The binder covers a largely basic surface of a substrate-binding periplasmic protein from Betaproteobacteria. A target helix presents serine, arginine and lysine side chains, while nearby loops add an exposed proline, a leucine and more charged residues.

Target sequence: MKRLSSLFLGVCLLLAWAAQASELRVLLNEKKVDAGSSWSDEGFQIQLAKLLAERSRRELKFVTLSRKRLAKALEDGEGDILCGYLPAWLAGNFDWSTGFIDVADVLVSERRTLPPRSIADLAGLRIGTVLGYSYPEVESILGKNFIRDDGPGAASNLRKLVAKRFDYAIVSEAVLLHHLKSNDPPLSINPPLLIKQFKTQCAVSKKGNIGVAEINKLIAEIQADGSLGKLMGSVNRPHQNF

Starting binder, a 78-residue minibinder: SLLQILKWIKEDIPYFEDLDDEEFVEYMRGELSLVKPEIDVLLKKFGFKDSDDFIEKAKEMDDEEFEKLLDDLIEEVQ

Computed backbone of the complex, before any changes:
Amino acid sequence: MKRLSSLFLGVCLLLAWAAQASELRVLLNEKKVDAGSSWSDEGFQIQLAKLLAERSRRELKFVTLSRKRLAKALEDGEGDILCGYLPAWLAGNFDWSTGFIDVADVLVSERRTLPPRSIADLAGLRIGTVLGYSYPEVESILGKNFIRDDGPGAASNLRKLVAKRFDYAIVSEAVLLHHLKSNDPPLSINPPLLIKQFKTQCAVSKKGNIGVAEINKLIAEIQADGSLGKLMGSVNRPHQNF
Amino acid sequence: SLLQILKWIKEDIPYFEDLDDEEFVEYMRGELSLVKPEIDVLLKKFGFKDSDDFIEKAKEMDDEEFEKLLDDLIEEVQ
Repeated sequence: MKRLSSLFLGVCLLLAWAAQASELRVLLNEKKVDAGSSWSDEGFQIQLAKLLAERSRRELKFVTLSRKRLAKALEDGEGDILCGYLPAWLAGNFDWSTGFIDVADVLVSERRTLPPRSIADLAGLRIGTVLGYSYPEVESILGKNFIRDDGPGAASNLRKLVAKRFDYAIVSEAVLLHHLKSNDPPLSINPPLLIKQFKTQCAVSKKGNIGVAEINKLIAEIQADGSLGKLMGSVNRPHQNF
Repeated sequence: SLLQILKWIKEDIPYFEDLDDEEFVEYMRGELSLVKPEIDVLLKKFGFKDSDDFIEKAKEMDDEEFEKLLDDLIEEVQ
């Protein structure tokens, strides 16, 4: 009986060690929707994490932190990945996956407002923008006629759009879709004008349970088998079908 | 209006965590400039020299302190 008890204790310790090494620890920003970033779709983040964990045969664990703690957690190996970022958005000593998450910035106007046909139509008009964000596609066309009305986040600018503080706002498509889902306050829009489209990445800890080479393999697998495309179609859409 | 701007600043508090001090000052100057000189009169009643003095002191507050101050300002205007 004592020998069998010692064997069970040894096996339990090995199983605990293996379970910890087989985790996929996905970092999340605790201020998701209301933070007003281009990255406000928590539903997409959770479904992507589940897909990656399933394909890597790892147990999923979320680590939810404030935005300013995310980079250090990655550097220290307190989480494995953080998805939906670009290197320019998050400084730190970690790796970066290939770009694979389609995102777009769009110009939004209410249906009763005259829809712009192009960026040039916005010259001299007050546009809801996010403080600290750069809009080179707009700046290159409008120059000094680009009139920013900066707020701290895109979600707050949608509320200001409804309240007619301005007739036009630039927001991420994800923030727009999230607002339209709840429709609070109610917002009925013209077809949005595409400002730019790009692909975000996952930041990958150098000290975590999974390396960037394996993450890139998983990304390639979910792209090739169509599961990423299905996921993107179910929660996010490109600007084309507003 | 002064009341409307104060209410919008209050609704924006959850987004301030992502602003550094320079960005906070720039945001606040932009918002308060829309309601000068009325904002300066109000702020003097609360012991601030002007809106610039208010902004410099506000950036040192946590969000709870700042929200309480905004609530007091909003109440005075109503």

The binder's first helix lies against target Pro152, Ser156 and Lys160, and its second reaches target Leu131, Pro152 and Arg165. All structures and binding outcomes here are computed, and none has been measured. Each design edits the current lead, which at first is the starting binder.

## Design 1: p.Asp12Ile/p.Pro14Trp

Binder Asp12 rests on target Pro152, hydrogen-bonds to Ser156 and forms a salt bridge with Lys160, while binder Pro14 grazes target Lys31. With p.Asp12Ile/p.Pro14Trp, the predicted affinity for the target falls sharply.

The variant cannot be placed reliably on the target. Isoleucine offers neither the charge nor the hydrogen bonding of aspartate, a plausible cause, although the bulky tryptophan may contribute.

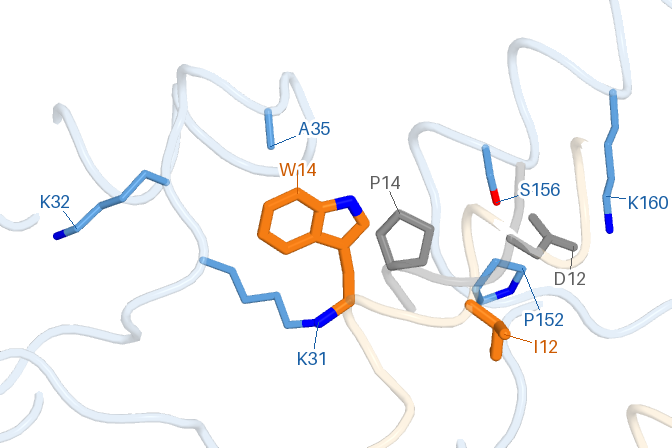
The p.Asp12Ile/p.Pro14Trp edits near target Lys31, Pro152, Ser156 and Lys160, with old side chains gray, new ones orange and target residues blue. Each close-up shows one of several predicted models, with close polar atoms joined by dashes; the text follows the consensus of the predictions, so the two can differ.

## Design 2: p.Trp8Phe/p.Leu34Gln

Binder Trp8 lies against target Lys160 and Arg165, and binder Leu34 just reaches that arginine. Under p.Trp8Phe/p.Leu34Gln, modelled affinity goes up, and this design becomes the current lead.

Phe8 keeps the tryptophan's partners and adds target Ala163, while Gln34 hydrogen-bonds to target Arg126. Binder Glu17 loses its salt bridge to target Lys31. The smaller ring may fit better, or the amide may suit its polar surroundings, but the pair does not separate these effects.

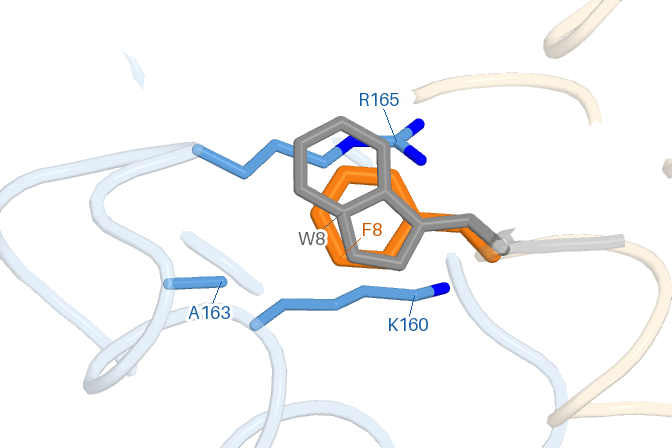
The p.Trp8Phe edit beside target Lys160, Ala163 and Arg165.

## Design 3: p.Asp12Pro/p.Asp18Asn

In the current lead, binder Asp12 pairs with target Arg159 as well as Lys160, and still meets Pro152 and Ser156. Binder Asp18 pairs with target Lys31 and leans on Arg67. All told, this variant is predicted to bind much more weakly.

Pro12 retains only target Pro152, and Asn18 has no lasting partner. Binder Glu11 picks up target Ser156, but binder Tyr15 slips off target Pro152 and Ser156. Losing the carboxylates probably costs electrostatic attraction, and proline may also distort the helix.

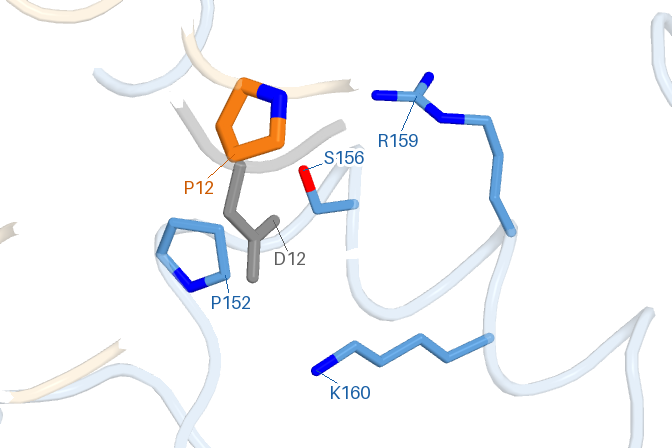
The p.Asp12Pro edit with target Pro152, Ser156, Arg159 and Lys160.

## Design 4: p.Phe8Asp/p.Asp12His

Binder Phe8 sits against target Lys160, Ala163 and Arg165, a helical turn from where binder Asp12 engages target Ser156, Arg159 and Lys160. Should p.Phe8Asp/p.Asp12His be adopted, the target is expected to be held far more weakly.

No dependable binding mode emerges. Apparently an acid at position 8 cannot make up for removing both the ring there and the acid at 12.

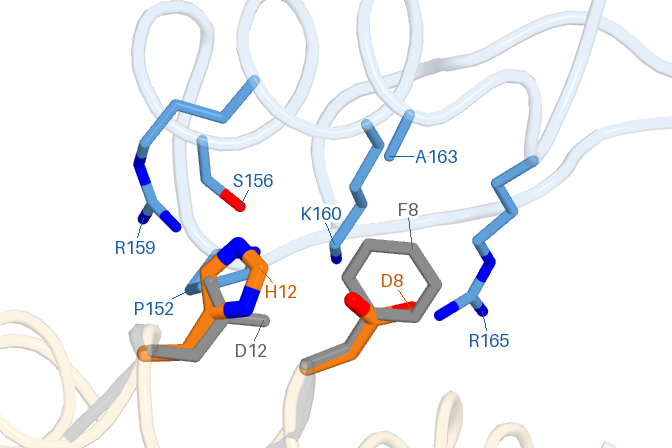
The p.Phe8Asp/p.Asp12His variant laid onto the earlier design's pose, with target Ser156, Arg159, Lys160 and Arg165.

## Design 5: p.Glu11Val/p.Tyr27Asn

Binder Glu11 holds target Arg159 through a salt bridge and a backbone hydrogen bond, and binder Tyr27 covers target Pro152. With p.Glu11Val/p.Tyr27Asn, the computed affinity falls.

Val11 touches the arginine without complementing its charge, and Asn27 only skims target Leu131 and Asp150 through Pro152. Binder Phe16 now meets that proline. The lost ion pair, the lost aromatic cover or both could be responsible.

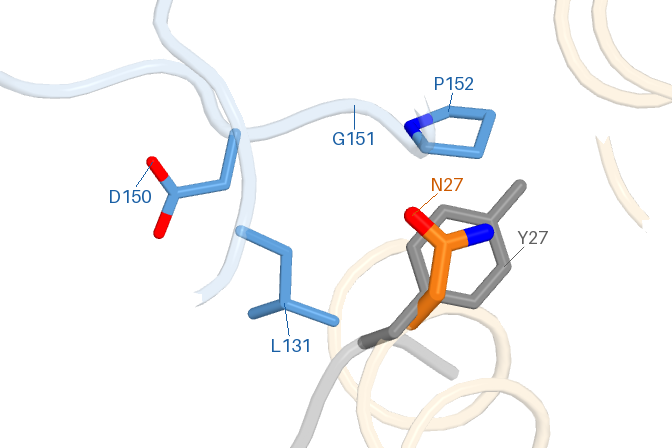
The p.Tyr27Asn edit near target Leu131, Asp150, Gly151 and Pro152.

## Design 6: p.Glu11Lys/p.Asp12Tyr

Binder Glu11 and Asp12 both pair with target Arg159, and the aspartate also engages target Ser156 and Lys160. Under p.Glu11Lys/p.Asp12Tyr, predicted affinity goes down steeply.

The placement is too uncertain to read contacts from. Putting a cation and a large neutral ring opposite the basic helix probably exchanges attraction for repulsion and crowding.

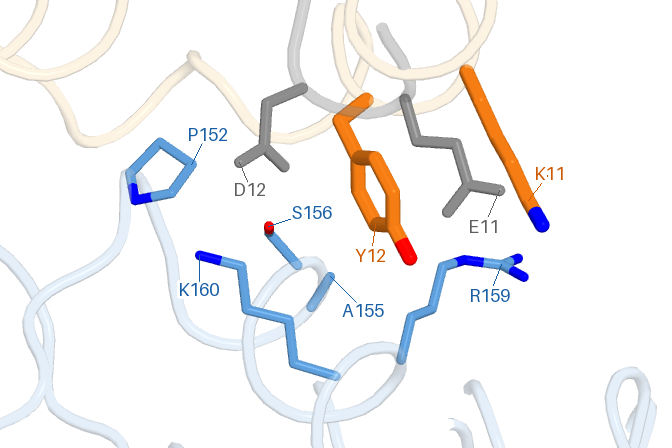
The p.Glu11Lys/p.Asp12Tyr edits with target Pro152, Ser156, Arg159 and Lys160.

## Design 7: p.Phe8Tyr/p.Glu23Asp

Binder Phe8 contacts target Lys160, Ala163 and Arg165, while binder Glu23 brushes target Leu131. All told, this variant is modelled to bind about as well as the current lead, which is retained.

Tyr8 keeps target Lys160 and Arg165 but not Ala163, and Asp23 settles against target Leu131. Position 8 seems to accept either ring, so the alanine contact may be dispensable.

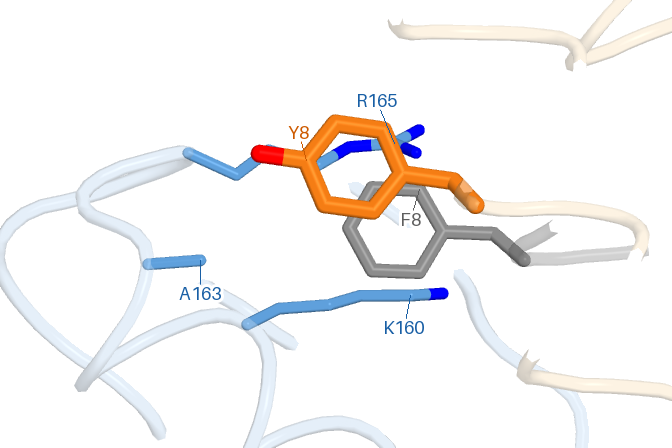
The p.Phe8Tyr edit beside target Lys160, Ala163 and Arg165.

## Design 8: p.Asp12Asn/p.Glu26Phe

Binder Asp12 bridges target Arg159 and Lys160. Binder Glu26 lies on target Leu131, near the like charge of target Asp150. Should these edits be adopted, the predicted hold on the target will be much weaker.

The complex has no trustworthy geometry. Asparagine is close to aspartate in size and can still hydrogen-bond, which points to the importance of charge, though Phe26 could carry its own penalty.

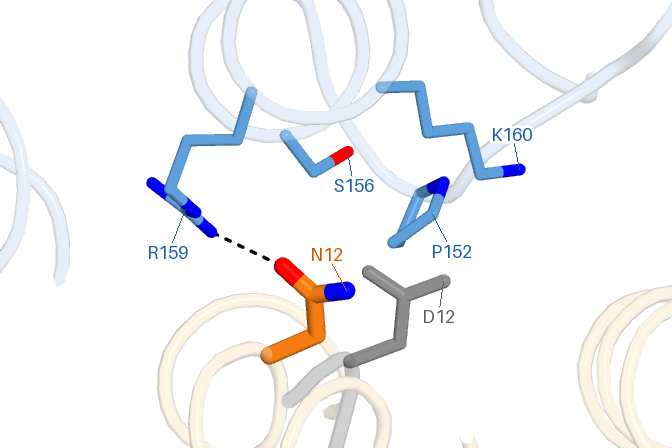
The p.Asp12Asn edit with target Pro152, Ser156, Arg159 and Lys160.

## Design 9: p.Phe8Asp/p.Gln34Glu

Binder Phe8 lies across target Lys160, Ala163 and Arg165, and binder Gln34 hydrogen-bonds to target Arg126. With p.Phe8Asp/p.Gln34Glu, modelled affinity falls a long way.

Yet both acids form salt bridges, Asp8 with target Arg165 and Glu34 with target Arg126, and Asp8 still touches target Lys160. Charged groups must shed water to pair, and these pairs probably do not repay that cost plus the loss of the ring's packing.

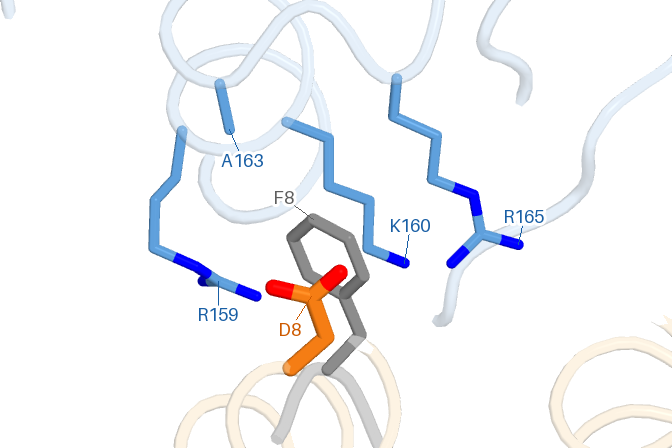
The p.Phe8Asp edit among target Arg159, Lys160, Ala163 and Arg165.

## Design 10: p.Tyr15Phe/p.Gln34Leu

Binder Tyr15 rests on target Pro152 and Ser156, while binder Gln34, the partner of target Arg126, reverts to leucine. Under p.Tyr15Phe/p.Gln34Leu, computed affinity holds roughly steady, and the current lead stays.

Phe15 preserves the packing, and Leu34 only grazes target Arg126 and Arg165. Unless the edits offset each other, neither the hydroxyl nor the glutamine's hydrogen bond matters much here, which hints that Phe8 supplied the gain in design 2.

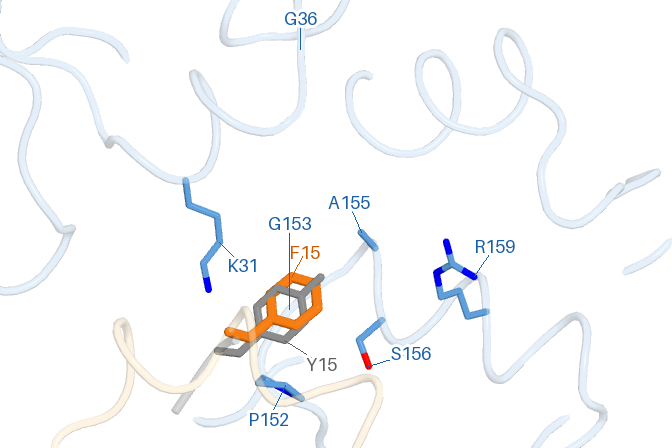
The p.Tyr15Phe edit near target Pro152, Gly153, Ala155 and Ser156.

## Design 11: p.Asp12Asn/p.Glu17Gln

Binder Asp12 faces the opposite charges of target Arg159 and Lys160, whereas binder Glu17 sits near the like charge of target Glu30. All told, this variant is expected to bind far more weakly.

It finds no convincing position on the target. Neutralizing Glu17 should, if anything, ease local repulsion, so suspicion falls on Asn12, the edit shared with design 8.

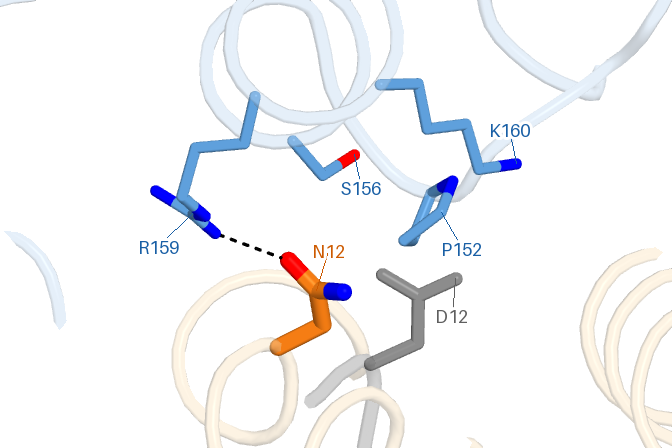
The p.Asp12Asn edit beside target Pro152, Ser156, Arg159 and Lys160.

## Design 12: p.Glu11Leu/p.Asp12Tyr

Binder Glu11 and Asp12 share target Arg159, with the aspartate also reaching target Pro152, Ser156 and Lys160. Should p.Glu11Leu/p.Asp12Tyr be adopted, the target is predicted to be held much more weakly.

Again the contacts cannot be assigned. Leucine is neutral, so the lysine of design 6 is not needed for a large loss; removing the acids and introducing Tyr12 seems sufficient.

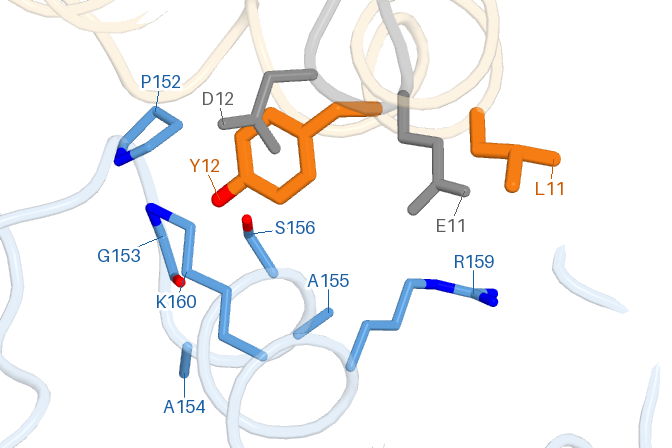
The p.Glu11Leu/p.Asp12Tyr edits with target Pro152, Ser156, Arg159 and Lys160.

## Design 13: p.Leu19Phe/p.Lys59Leu

Binder Leu19, in the loop after the first helix, just reaches target Leu131. Binder Lys59, in the fourth helix, makes no persistent contact with the target. With p.Leu19Phe/p.Lys59Leu, predicted affinity rises, and this becomes the current lead, carrying Phe8 and Gln34 forward.

Phe19 spans target Leu131 and Pro152, while Leu59 stays off the interface. Binder Tyr15 now also meets target Val33 and Asp34, hydrogen-bonding to the latter. Fuller coverage of the hydrophobic patch is the likeliest explanation, although an indirect effect of Leu59 remains possible.

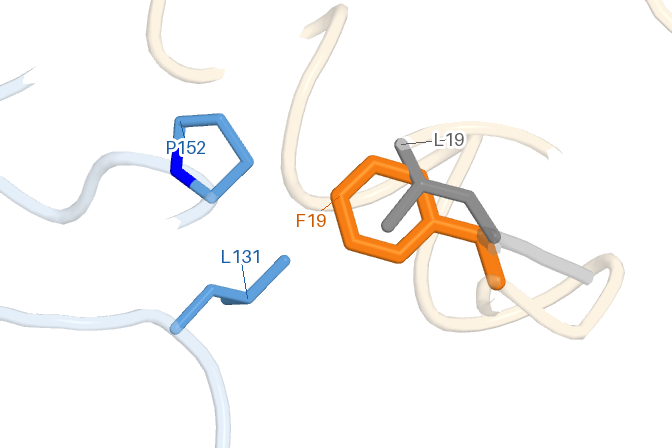
The p.Leu19Phe edit with target Leu131 and Pro152.

## Design 14: p.Gln4Glu/p.Tyr15Glu

Binder Gln4 skims target Ala163. Binder Tyr15 lies among target Val33, Asp34, Pro152, Gly153 and Ser156, hydrogen-bonding to the aspartate and the serine backbone. Under p.Gln4Glu/p.Tyr15Glu, modelled affinity goes down.

Glu4 has no stable partner. Glu15 hydrogen-bonds to the backbone of target Gly153 and Ser156 and pairs with Arg159, but gives up Val33 and Asp34. Binder Glu11 loses its own bridge to that arginine, so the new ion pair may merely replace an old one while the ring's reach is lost.

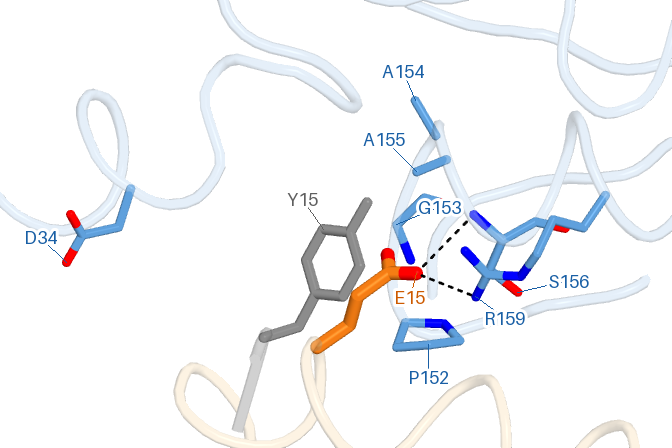
The p.Tyr15Glu edit near target Asp34, Pro152, Gly153, Ser156 and Arg159.

## Design 15: p.Pro14Ile/p.Tyr27Val

Binder Pro14 lightly contacts target Val33, and binder Tyr27 lies on target Pro152. All told, this variant is computed to bind far more weakly.

Ile14 brushes target Lys31, and Val27 meets target Leu131 instead of the proline. Binder Phe8 loses its packing on target Arg165, binder Asp12 its bridge to target Lys160, and binder Tyr15 its packing on target Asp34. This suggests a shift of the first helix, which either edit could cause.

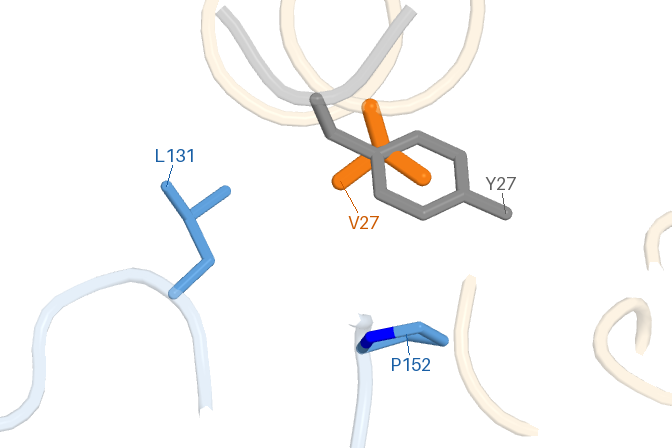
The p.Tyr27Val edit beside target Leu131 and Pro152.

## Design 16: p.Gln4Val/p.Ile5Pro

Binder Gln4 and Ile5 make glancing contact with target Ala163 and Arg165, respectively. Should p.Gln4Val/p.Ile5Pro be adopted, the target is expected to be held more weakly.

Neither new residue keeps hold of the target, although binder Gln34 now leans on target Arg165. These small changes do not explain the loss; proline may unsettle the helix leading into binder Phe8.

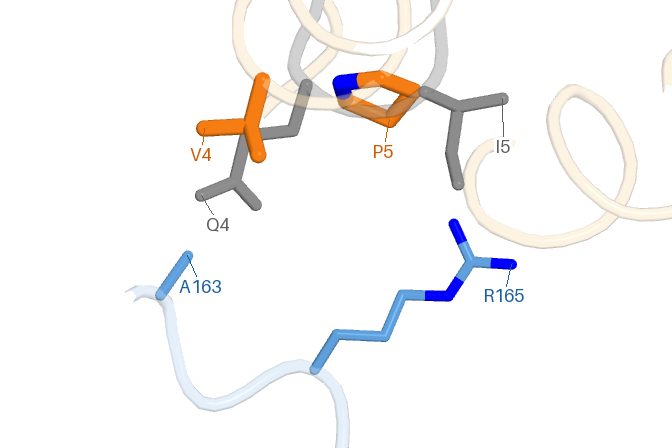
The p.Gln4Val/p.Ile5Pro edits near target Ala163 and Arg165.

## What the target wants

The best overall is design 13, which carries p.Trp8Phe/p.Leu19Phe/p.Leu34Gln/p.Lys59Leu. It is predicted to bind far better than the starting binder, through a confidently modelled interface.

Final sequence: SLLQILKFIKEDIPYFEDFDDEEFVEYMRGELSQVKPEIDVLLKKFGFKDSDDFIEKALEMDDEEFEKLLDDLIEEVQ

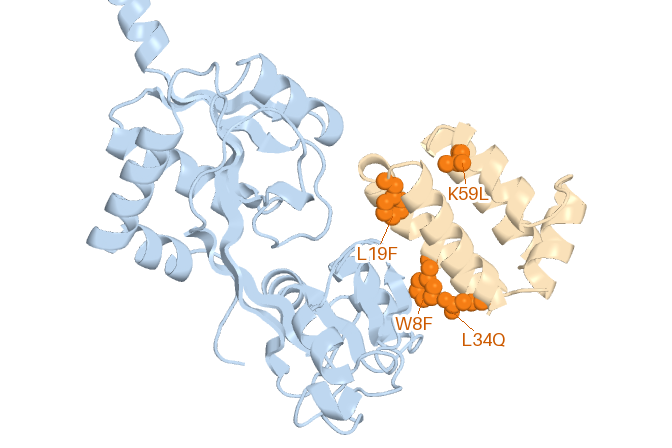
The final complex, with the target pale blue, the binder pale orange and side chains that differ from the start as orange spheres.

The predictions most consistently favor aspartate at binder position 12, facing target Ser156, Arg159 and Lys160. Every design replacing it fares far worse, even with asparagine, although each includes a second edit. Binder Glu11, Asp18 and Glu31 add salt bridges to target Arg159, Arg67 and Arg165, respectively, of untested individual worth.

Around that aspartate, the predictions favor aromatic rings on the binder: phenylalanine or tyrosine at 8 against target Lys160 and Arg165, and Tyr15, Phe19 and Tyr27 around target Pro152, with Phe19 also covering target Leu131. Phenylalanine is tolerated at 15, but is tested only before the tyrosine gains its hydrogen bond to target Asp34. Binder position 34 appears to accept glutamine or leucine.

The predictions argue against introducing proline at binder positions 5 or 12, shrinking Tyr27, or trading the rings at 8 and 15 for acids, even when a new salt bridge results. On this basic surface, they favor a precisely placed carboxylate surrounded by aromatic packing.